The target is NACHT, LRR and PYD domains-containing protein 14-like from Oreochromis aureus, possibly just one domain of it.

Target sequence: MRLLDVGYNKNLQDSGVKHLCGFLESPGCGLETLRLKDCGLSKISCDYLAAALKSNPSHLRDVDLWDNNLTYPDVKQLSDLQQSPDYRLETLGWG

Starting nanobody, numbered sequentially: QVQLQESGGGLVQAGGSLRLSCAASGSSISSYSMGWYRQAPGKEREFVATILRGGRTFYADSVKGRFTISRDNAKNTVYLQMNSLKPEDTAVYYCAVVLGFYKGRGAMAAYWGQGTQVTVSS

Predicted starting complex, target first:
């Protein structure tokens, strides 16, 4: 699986993202694109995603967090990973 | 902390070409996504082109097909090749580090260079 789009699931929320991060941390996960538009997320989800990427940096290139009412401070940790040579993250969307 | 310096601007006739350079110092840009922006007198700074750290590129509709962004990580430099220049391309051109994509505003950027003037005469 290279693309996962679970956007517009307002009941997913931070707890749903935490569960998803177990999948992202799997050594066999080949996911490149993750879309979480309008899923009721907060900074807590951004922190879960950053921790998952630090645990398994291998494939995720694009993360879309649009329509979760996030600000740059909320996503800054993910943005920092985007700029680190240890990760493959290329695009990050929010707001 | 990365510092950016643009060069290669100048006066050119409509239909001509210029190549802009953005030299980086203080940090390697190899893991950064980079962008070019421009600002004409009395106008807001506008997006021109982005090259992602992985090499994918994106262009404003107004320059697509005429401008090409590229990078040479070994030289810590980003380029903007501008062909088929029009008077409407007259602006100060800036390079910057792309931080991500904020909804409705395009690429959010930081660590701006000082800019280089491009003037296209008719």
């Amino acid at each position: 699986m290279r693309l996962l789009d679970v956007g517009y699931n307002k009941n997913l929320q931070d707890s749903g993202v935490k569960h998803l991060c177990g999948f992202l941390e799997s050594p066999g996960c080949g996911l490149e694109t993750l879309r979480l538009k309008d899923c009721g997320l907060s900074k807590i989800s951004c922190d879960y995603l950053a921790a998952a990427l630090k645990s398994n940096p291998s494939h995720l290139r694009d993360v879309d967090l649009w329509d979760n009412n996030l600000t740059y401070p909320d996503v800054k940790q993910l943005s920092d990973l985007q700029q680190s040579p240890d990760y493959r993250l290329e695009t990050l969307g929010w707001g | 902390q990365v510092q950016l310096q643009e060069s290669g601007g100048g006066l050119v006739q409509a239909g001509g070409s210029l190549r802009l350079s953005c030299a980086a110092s203080g940090s390697s840009i190899s893991s950064y996504s980079m962008g070019w922006y421009r600002q004409a007198p009395g106008k807001e700074r506008e997006f021109v082109a982005t090259i992602l750290r992985g090499g994918r590129t994106f262009y404003a509709d107004s320059v697509k097909g005429r401008f090409t962004i590229s990078r040479d990580n070994a030289k810590n430099t980003v380029y903007l090749q501008m062909n088929s220049l029009k008077p409407e391309d007259t602006a100060v051109y800036y390079c910057a580090v792309v931080l991500g994509f904020y909804k409705g505003r395009g690429a959010m950027a930081a660590y701006w260079g000082q800019g280089t003037q491009v003037t296209v005469s008719s």

Every structure and binding outcome here is a computed prediction, not a measurement.

## Proline at 99

Does L99P loosen the binder's hold? In the starting design, our baseline, CDR3's Leu99 rests against the target's Tyr72 and hydrogen-bonds through its backbone to Ser79 and Gln82.

Yes, the predicted hold is much weaker, with no reliable pose. Proline lacks a backbone NH and restricts the loop, which probably disrupts those bonds.

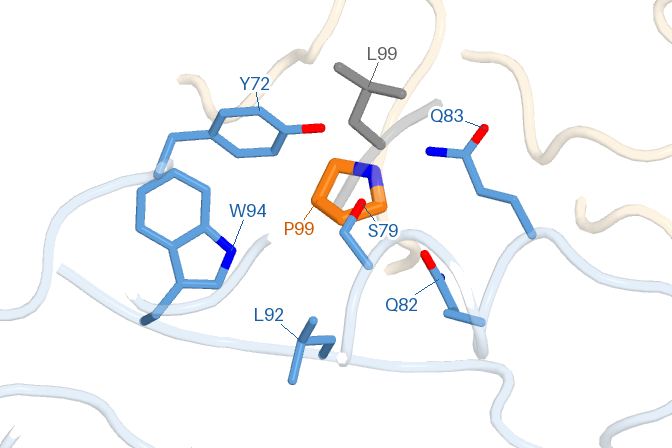
L99P near the target's Tyr72, Ser79 and Gln82, with the old side chain gray, the new one orange and target residues blue. Only one of the repeated predictions is pictured each time, with dashes for its possible hydrogen bonds; the text follows the consensus of the predictions, so the two can differ.

## Alanine at 99

Is L99A something I'd regret ordering? It shortens the same leucine beside the target's Tyr72.

Probably; predicted binding gets far worse, and the placement is uncertain. Alanine keeps the backbone NH, so leucine's hydrophobic bulk seems to matter too.

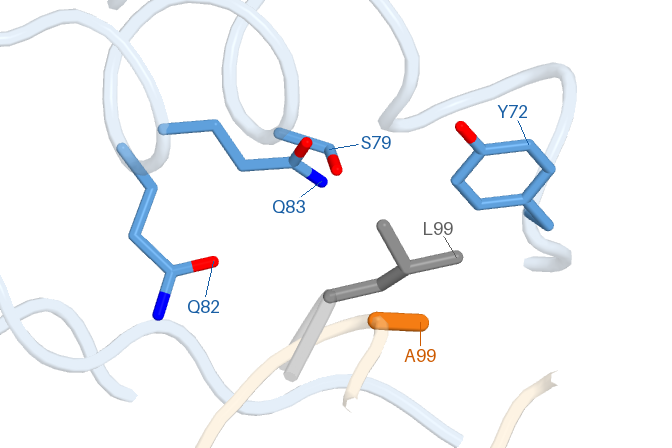
L99A with the target's Tyr72, Ser79 and Gln82.

## Threonine at 31

If I introduce S31T, does binding go down? CDR1's Ser31 hydrogen-bonds to the backbone of the target's Gln83 and touches Pro85.

No, predicted binding holds about steady. Threonine keeps a hydroxyl and both contacts, and also touches Ser84, apparently to little effect. The baseline keeps serine.

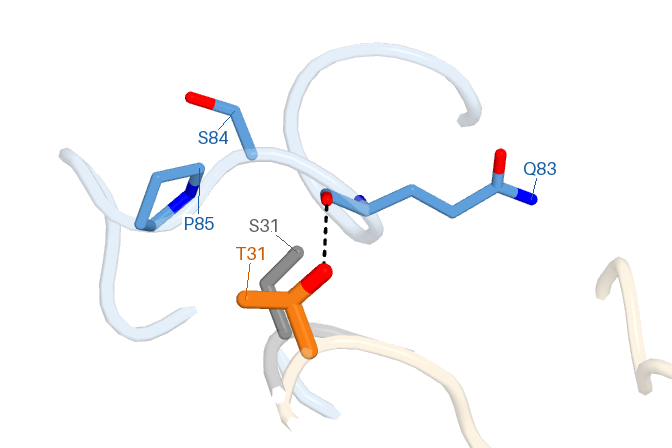
S31T with the target's Gln83, Ser84 and Pro85.

## Tyrosine at 100

Does G100Y weaken the grip? Gly100, in CDR3, only grazes the target's Gln82, Leu92 and Trp94.

Yes, the modeled grip is far weaker, and no dependable pose emerges. There may be no room for a ring here, or the loop may need glycine's flexibility.

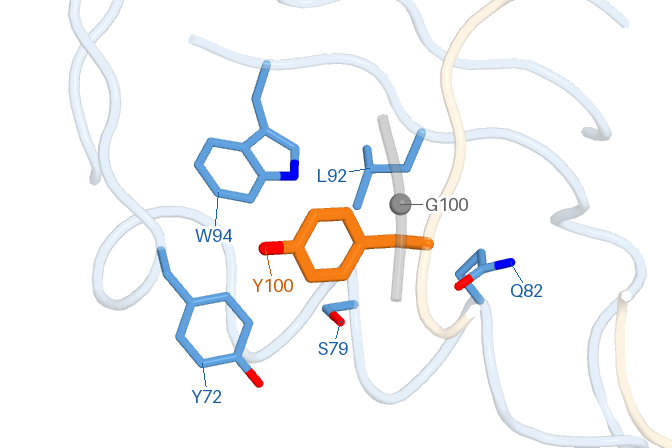
G100Y with the target's Gln82, Leu92 and Trp94.

## Valine at 53

Would I regret ordering R53V? CDR2's Arg53 hydrogen-bonds to the target's backbone at Gln82, Ser84 and Tyr87, and lies against Glu90.

Probably; predicted binding falls sharply, leaving the docking uncertain. Arginine can reach several backbone carbonyls at once, which short, nonpolar valine cannot.

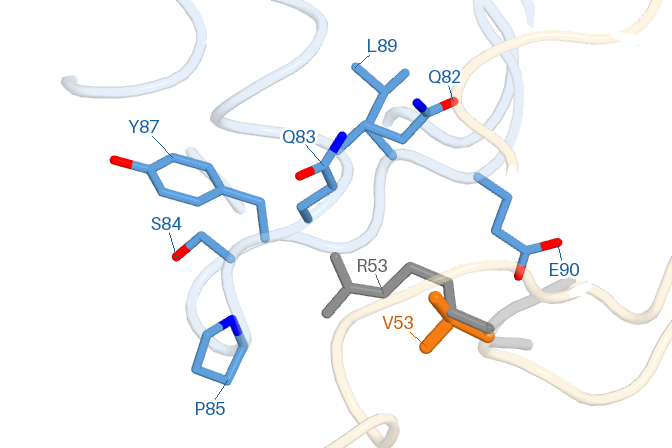
R53V laid onto the baseline pose, with the target's Gln82, Ser84, Tyr87 and Glu90.

## Aspartate at 54

So if I make G54D, does binding drop? Gly54, in CDR2, just brushes the target's Glu90.

Yes, it drops steeply in the prediction, with no trustworthy pose. Repulsion from Glu90 could contribute, as could losing a backbone shape that glycine adopts easily.

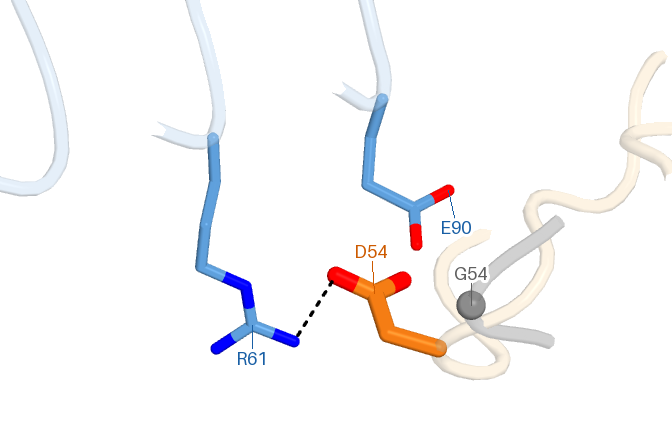
G54D with the target's Arg61 and Glu90.

## Tyrosine at 101

Does F101Y reduce the hold? CDR3's Phe101 sits against the target's Thr91, pairs backbone to backbone with Leu92 and Trp94, and has a backbone hydrogen bond to Trp66.

Yes, the predicted hold is reduced and the pose is doubtful. The only addition is a hydroxyl, which may land where it finds no partner.

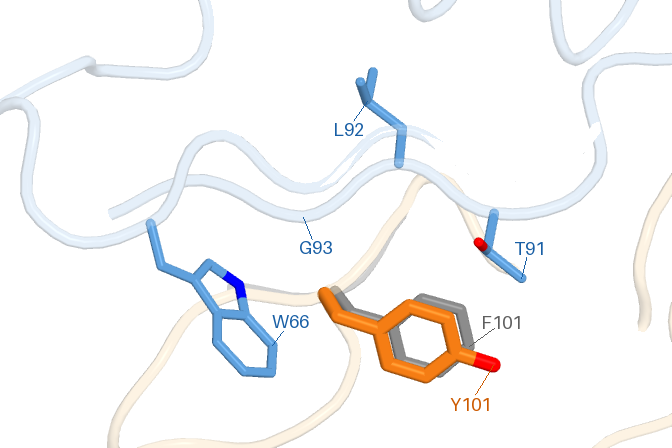
F101Y with the target's Trp66, Thr91 and Leu92.

## Proline at 54

Is G54P an order I'd regret? It replaces the CDR2 glycine that skims the target's Glu90.

Probably; computed binding is much worse, without a settled pose. Proline is uncharged, so this points toward backbone shape or space as the constraint.

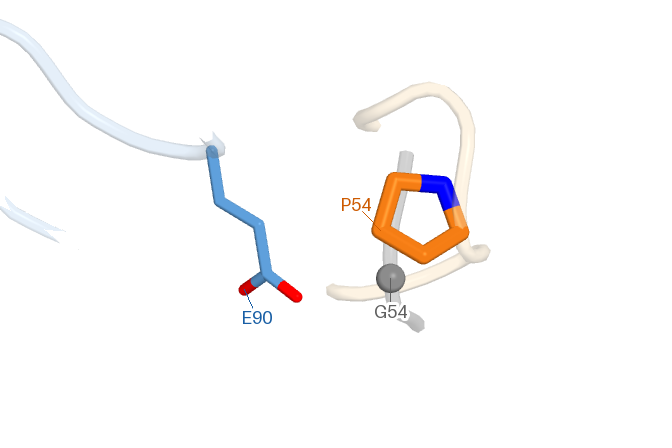
G54P with the target's Glu90.

## Isoleucine at 53

If I introduce R53I, does binding go down? The arginine it replaces bonds to the target's backbone at Gln82, Ser84 and Tyr87.

Yes, predicted binding goes a long way down, with no convincing placement. Isoleucine is larger than valine but equally unable to donate side-chain hydrogen bonds, the likely requirement here.

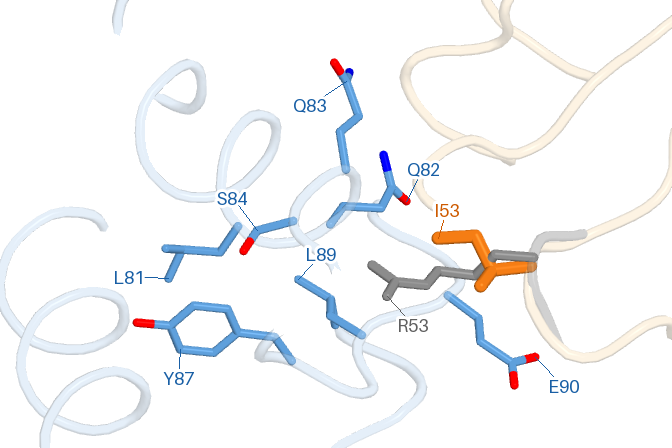
R53I laid onto the baseline pose, with the target's Gln82, Ser84, Tyr87 and Glu90.

## Serine at 101

Does F101S loosen the hold? It removes the ring that lies against the target's Thr91.

Yes, the modeled hold weakens and the pose is unreliable. Serine could still pair through its backbone, so the ring's packing probably helps seat this stretch of CDR3.

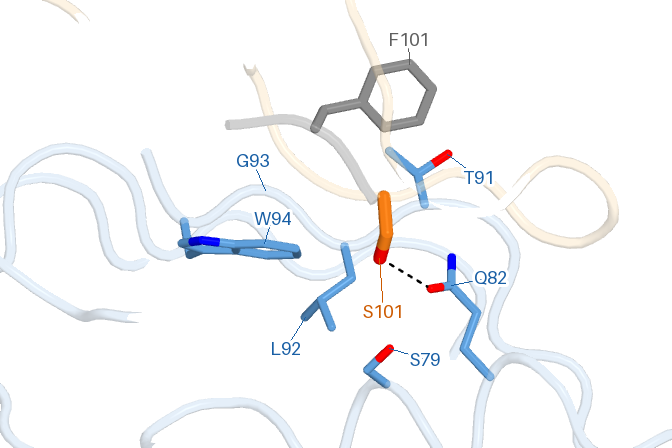
F101S with the target's Thr91, Leu92 and Trp94.

## Asparagine at 32

Would I be sorry to order Y32N? CDR1's Tyr32 leans on the target's Gln83.

Probably; predicted binding gets worse, and the docking is unclear. Asparagine likely cannot replace the broad surface of the ring.

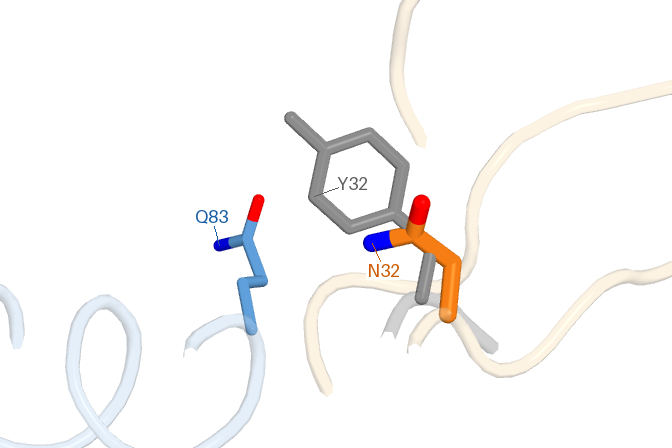
Y32N with the target's Gln83.

## Tyrosine at 103

With K103Y, does binding fall? CDR3's Lys103 forms a salt bridge with the target's Asp67, touches Gly95 and pairs backbones with Trp94.

Yes, it is predicted to fall, with no firm pose. Neutral tyrosine cannot make the salt bridge, a plausible cause.

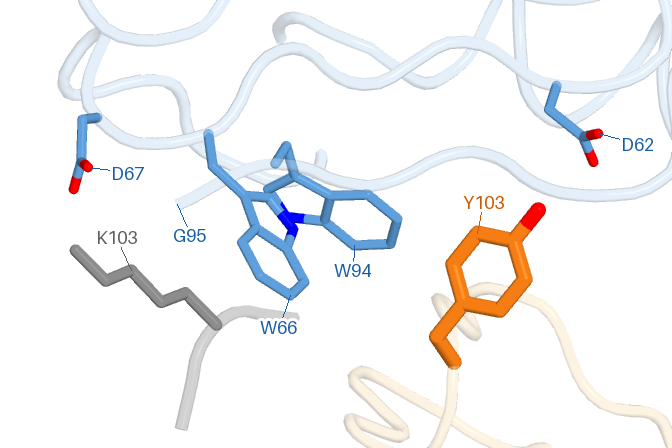
K103Y laid onto the baseline pose, with the target's Asp67, Trp94 and Gly95.

## Tryptophan at 102

Does Y102W weaken the binder's grip? CDR3's Tyr102 rests on the target's Trp94 and Gly95.

Yes, the predicted grip is much weaker and the placement uncertain. The larger ring system may crowd the end of the target's strand.

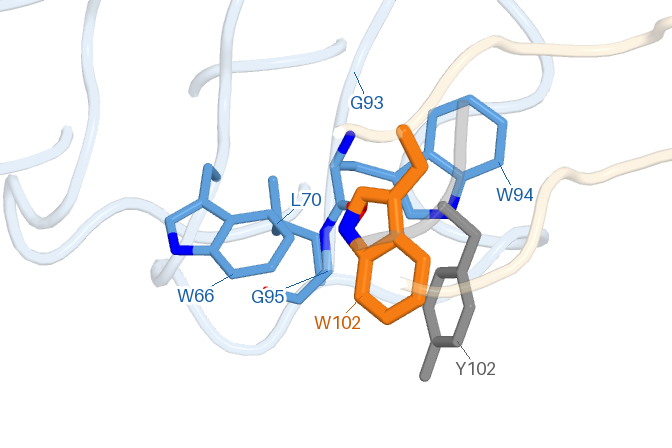
Y102W with the target's Trp94 and Gly95.

## Glutamate at 108

Is M108E something I'd regret ordering? CDR3's Met108 nestles against the target's Tyr72 and Trp94.

Probably; modeled binding gets worse, with no clear pose. These aromatic rings likely suit a flexible, nonpolar side chain better than a negative charge.

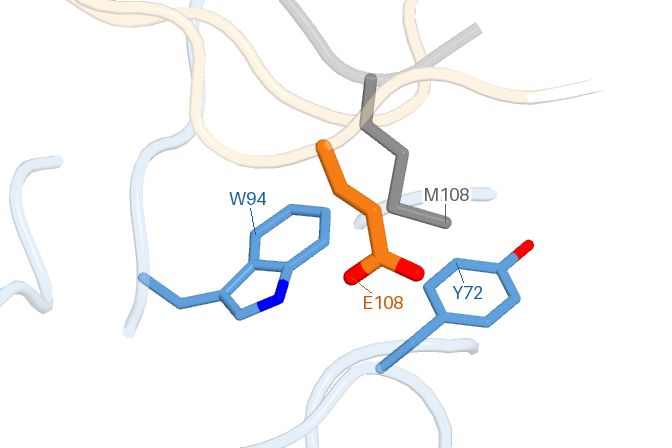
M108E with the target's Tyr72 and Trp94.

## Arginine at 54

So if I introduce G54R, does binding go down? Gly54 makes only glancing contact with the target's Glu90.

Yes, predicted binding drops, though less than with aspartate or proline, and the pose is again doubtful. Even a charge complementary to Glu90 loses, suggesting that glycine's small size or flexibility matters most.

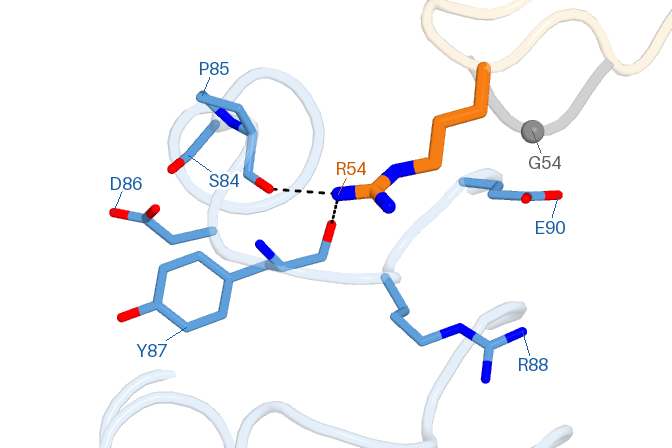
G54R with the target's Tyr87, Arg88 and Glu90.

## Aspartate at 102

Does Y102D reduce the hold? It replaces the tyrosine lying against the target's Trp94 and Gly95.

No, the predicted hold becomes firmer. Asp102 gives up Gly95 but still touches Trp94 and now hydrogen-bonds to it. Given the tryptophan result, this spot seems to prefer a compact polar partner to bulk. This mutant becomes the baseline.

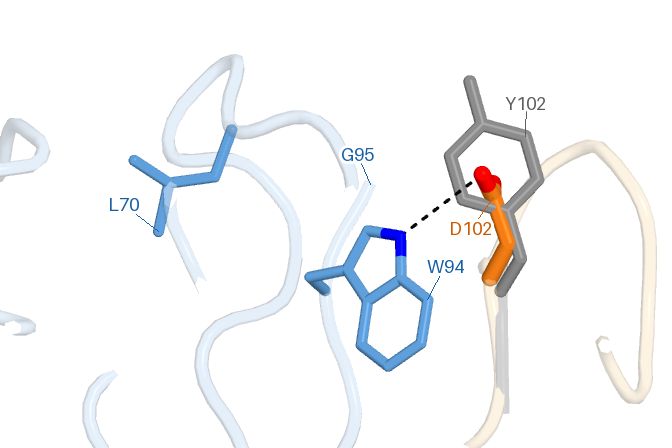
Y102D with the target's Leu70, Trp94 and Gly95.

## Tryptophan at 101

Would I regret adding F101W? In the new baseline, Phe101 contacts the target's Thr91 and pairs backbones with Leu92 and Trp94.

No, it improves predicted binding. Trp101 has the same partners, so the contacts alone don't explain the gain. A broader ring without tyrosine's hydroxyl may cover Thr91 better, though tyrosine and serine were tried before Asp102 was present. The baseline now carries Y102D + F101W.

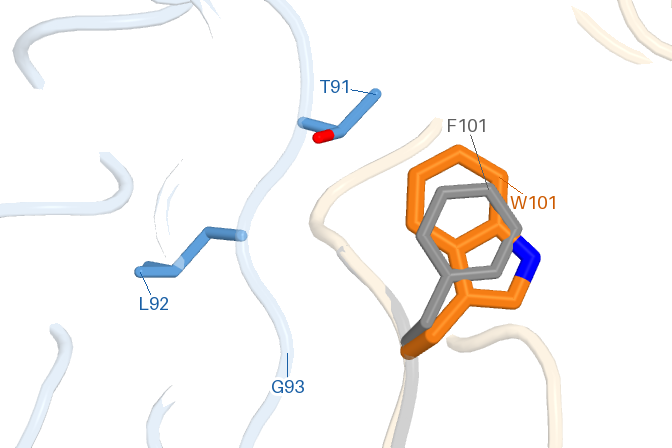
F101W with the target's Thr91, Leu92 and Gly93.

## Asparagine at 33

If I add S33N, does binding go down? CDR1's Ser33 hardly reaches the target's Glu90.

No, predicted binding goes up. Asn33 hydrogen-bonds to the backbone of Glu90, probably because its longer side chain spans the gap. This change joins the baseline.

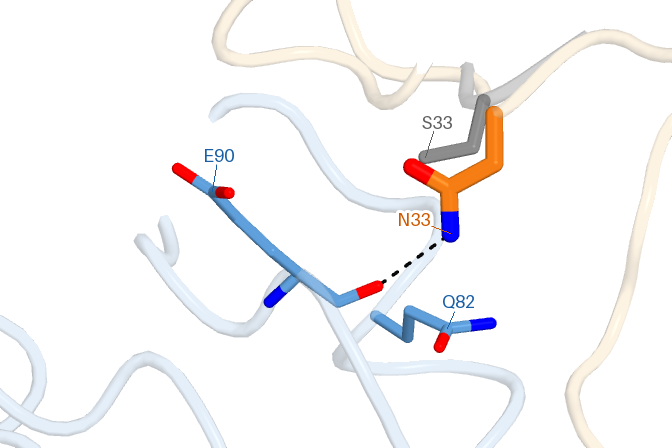
S33N with the target's Gln82 and Glu90.

## What this target wants

The best design is S33N + F101W + Y102D, with a confidently modeled interface and predicted binding far better than the start.

Final sequence: QVQLQESGGGLVQAGGSLRLSCAASGSSISSYNMGWYRQAPGKEREFVATILRGGRTFYADSVKGRFTISRDNAKNTVYLQMNSLKPEDTAVYYCAVVLGWDKGRGAMAAYWGQGTQVTVSS

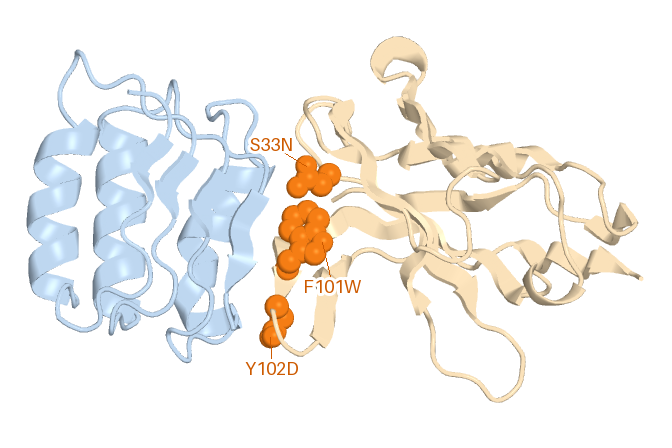
The whole final complex, with the target pale blue, the binder pale orange and the changed side chains as orange spheres.

The predictions favor a CDR3 that pairs backbones with the target's strand at Leu92 and Trp94. Along it, they prefer tryptophan at binder position 101 against Thr91, a compact hydrogen-bonding aspartate at 102, and lysine at 103 for Asp67. The binder's Leu99 and Met108 supply nonpolar packing against the target's Tyr72, with Met108 also covering Trp94.

In the other loops, they favor side chains that bond to the target's backbone: Arg53 to Gln82, Ser84, Tyr87 and, in the final design, Leu89; Asn33 to Glu90; and serine or threonine at 31 to Gln83. The binder's Tyr32 is worth keeping for its packing. Its Leu52 touches the target's Thr91 and its Arg56 forms salt bridges with Asp62 and Glu90, though neither was varied.

The predictions argue against replacing the binder's glycines at 54 and 100, despite their sparse contacts. They also disfavor proline or alanine at 99, branched hydrophobic residues at 53, tyrosine or serine at 101, extra bulk at 102, losing the positive charge at 103 and adding a negative one at 108.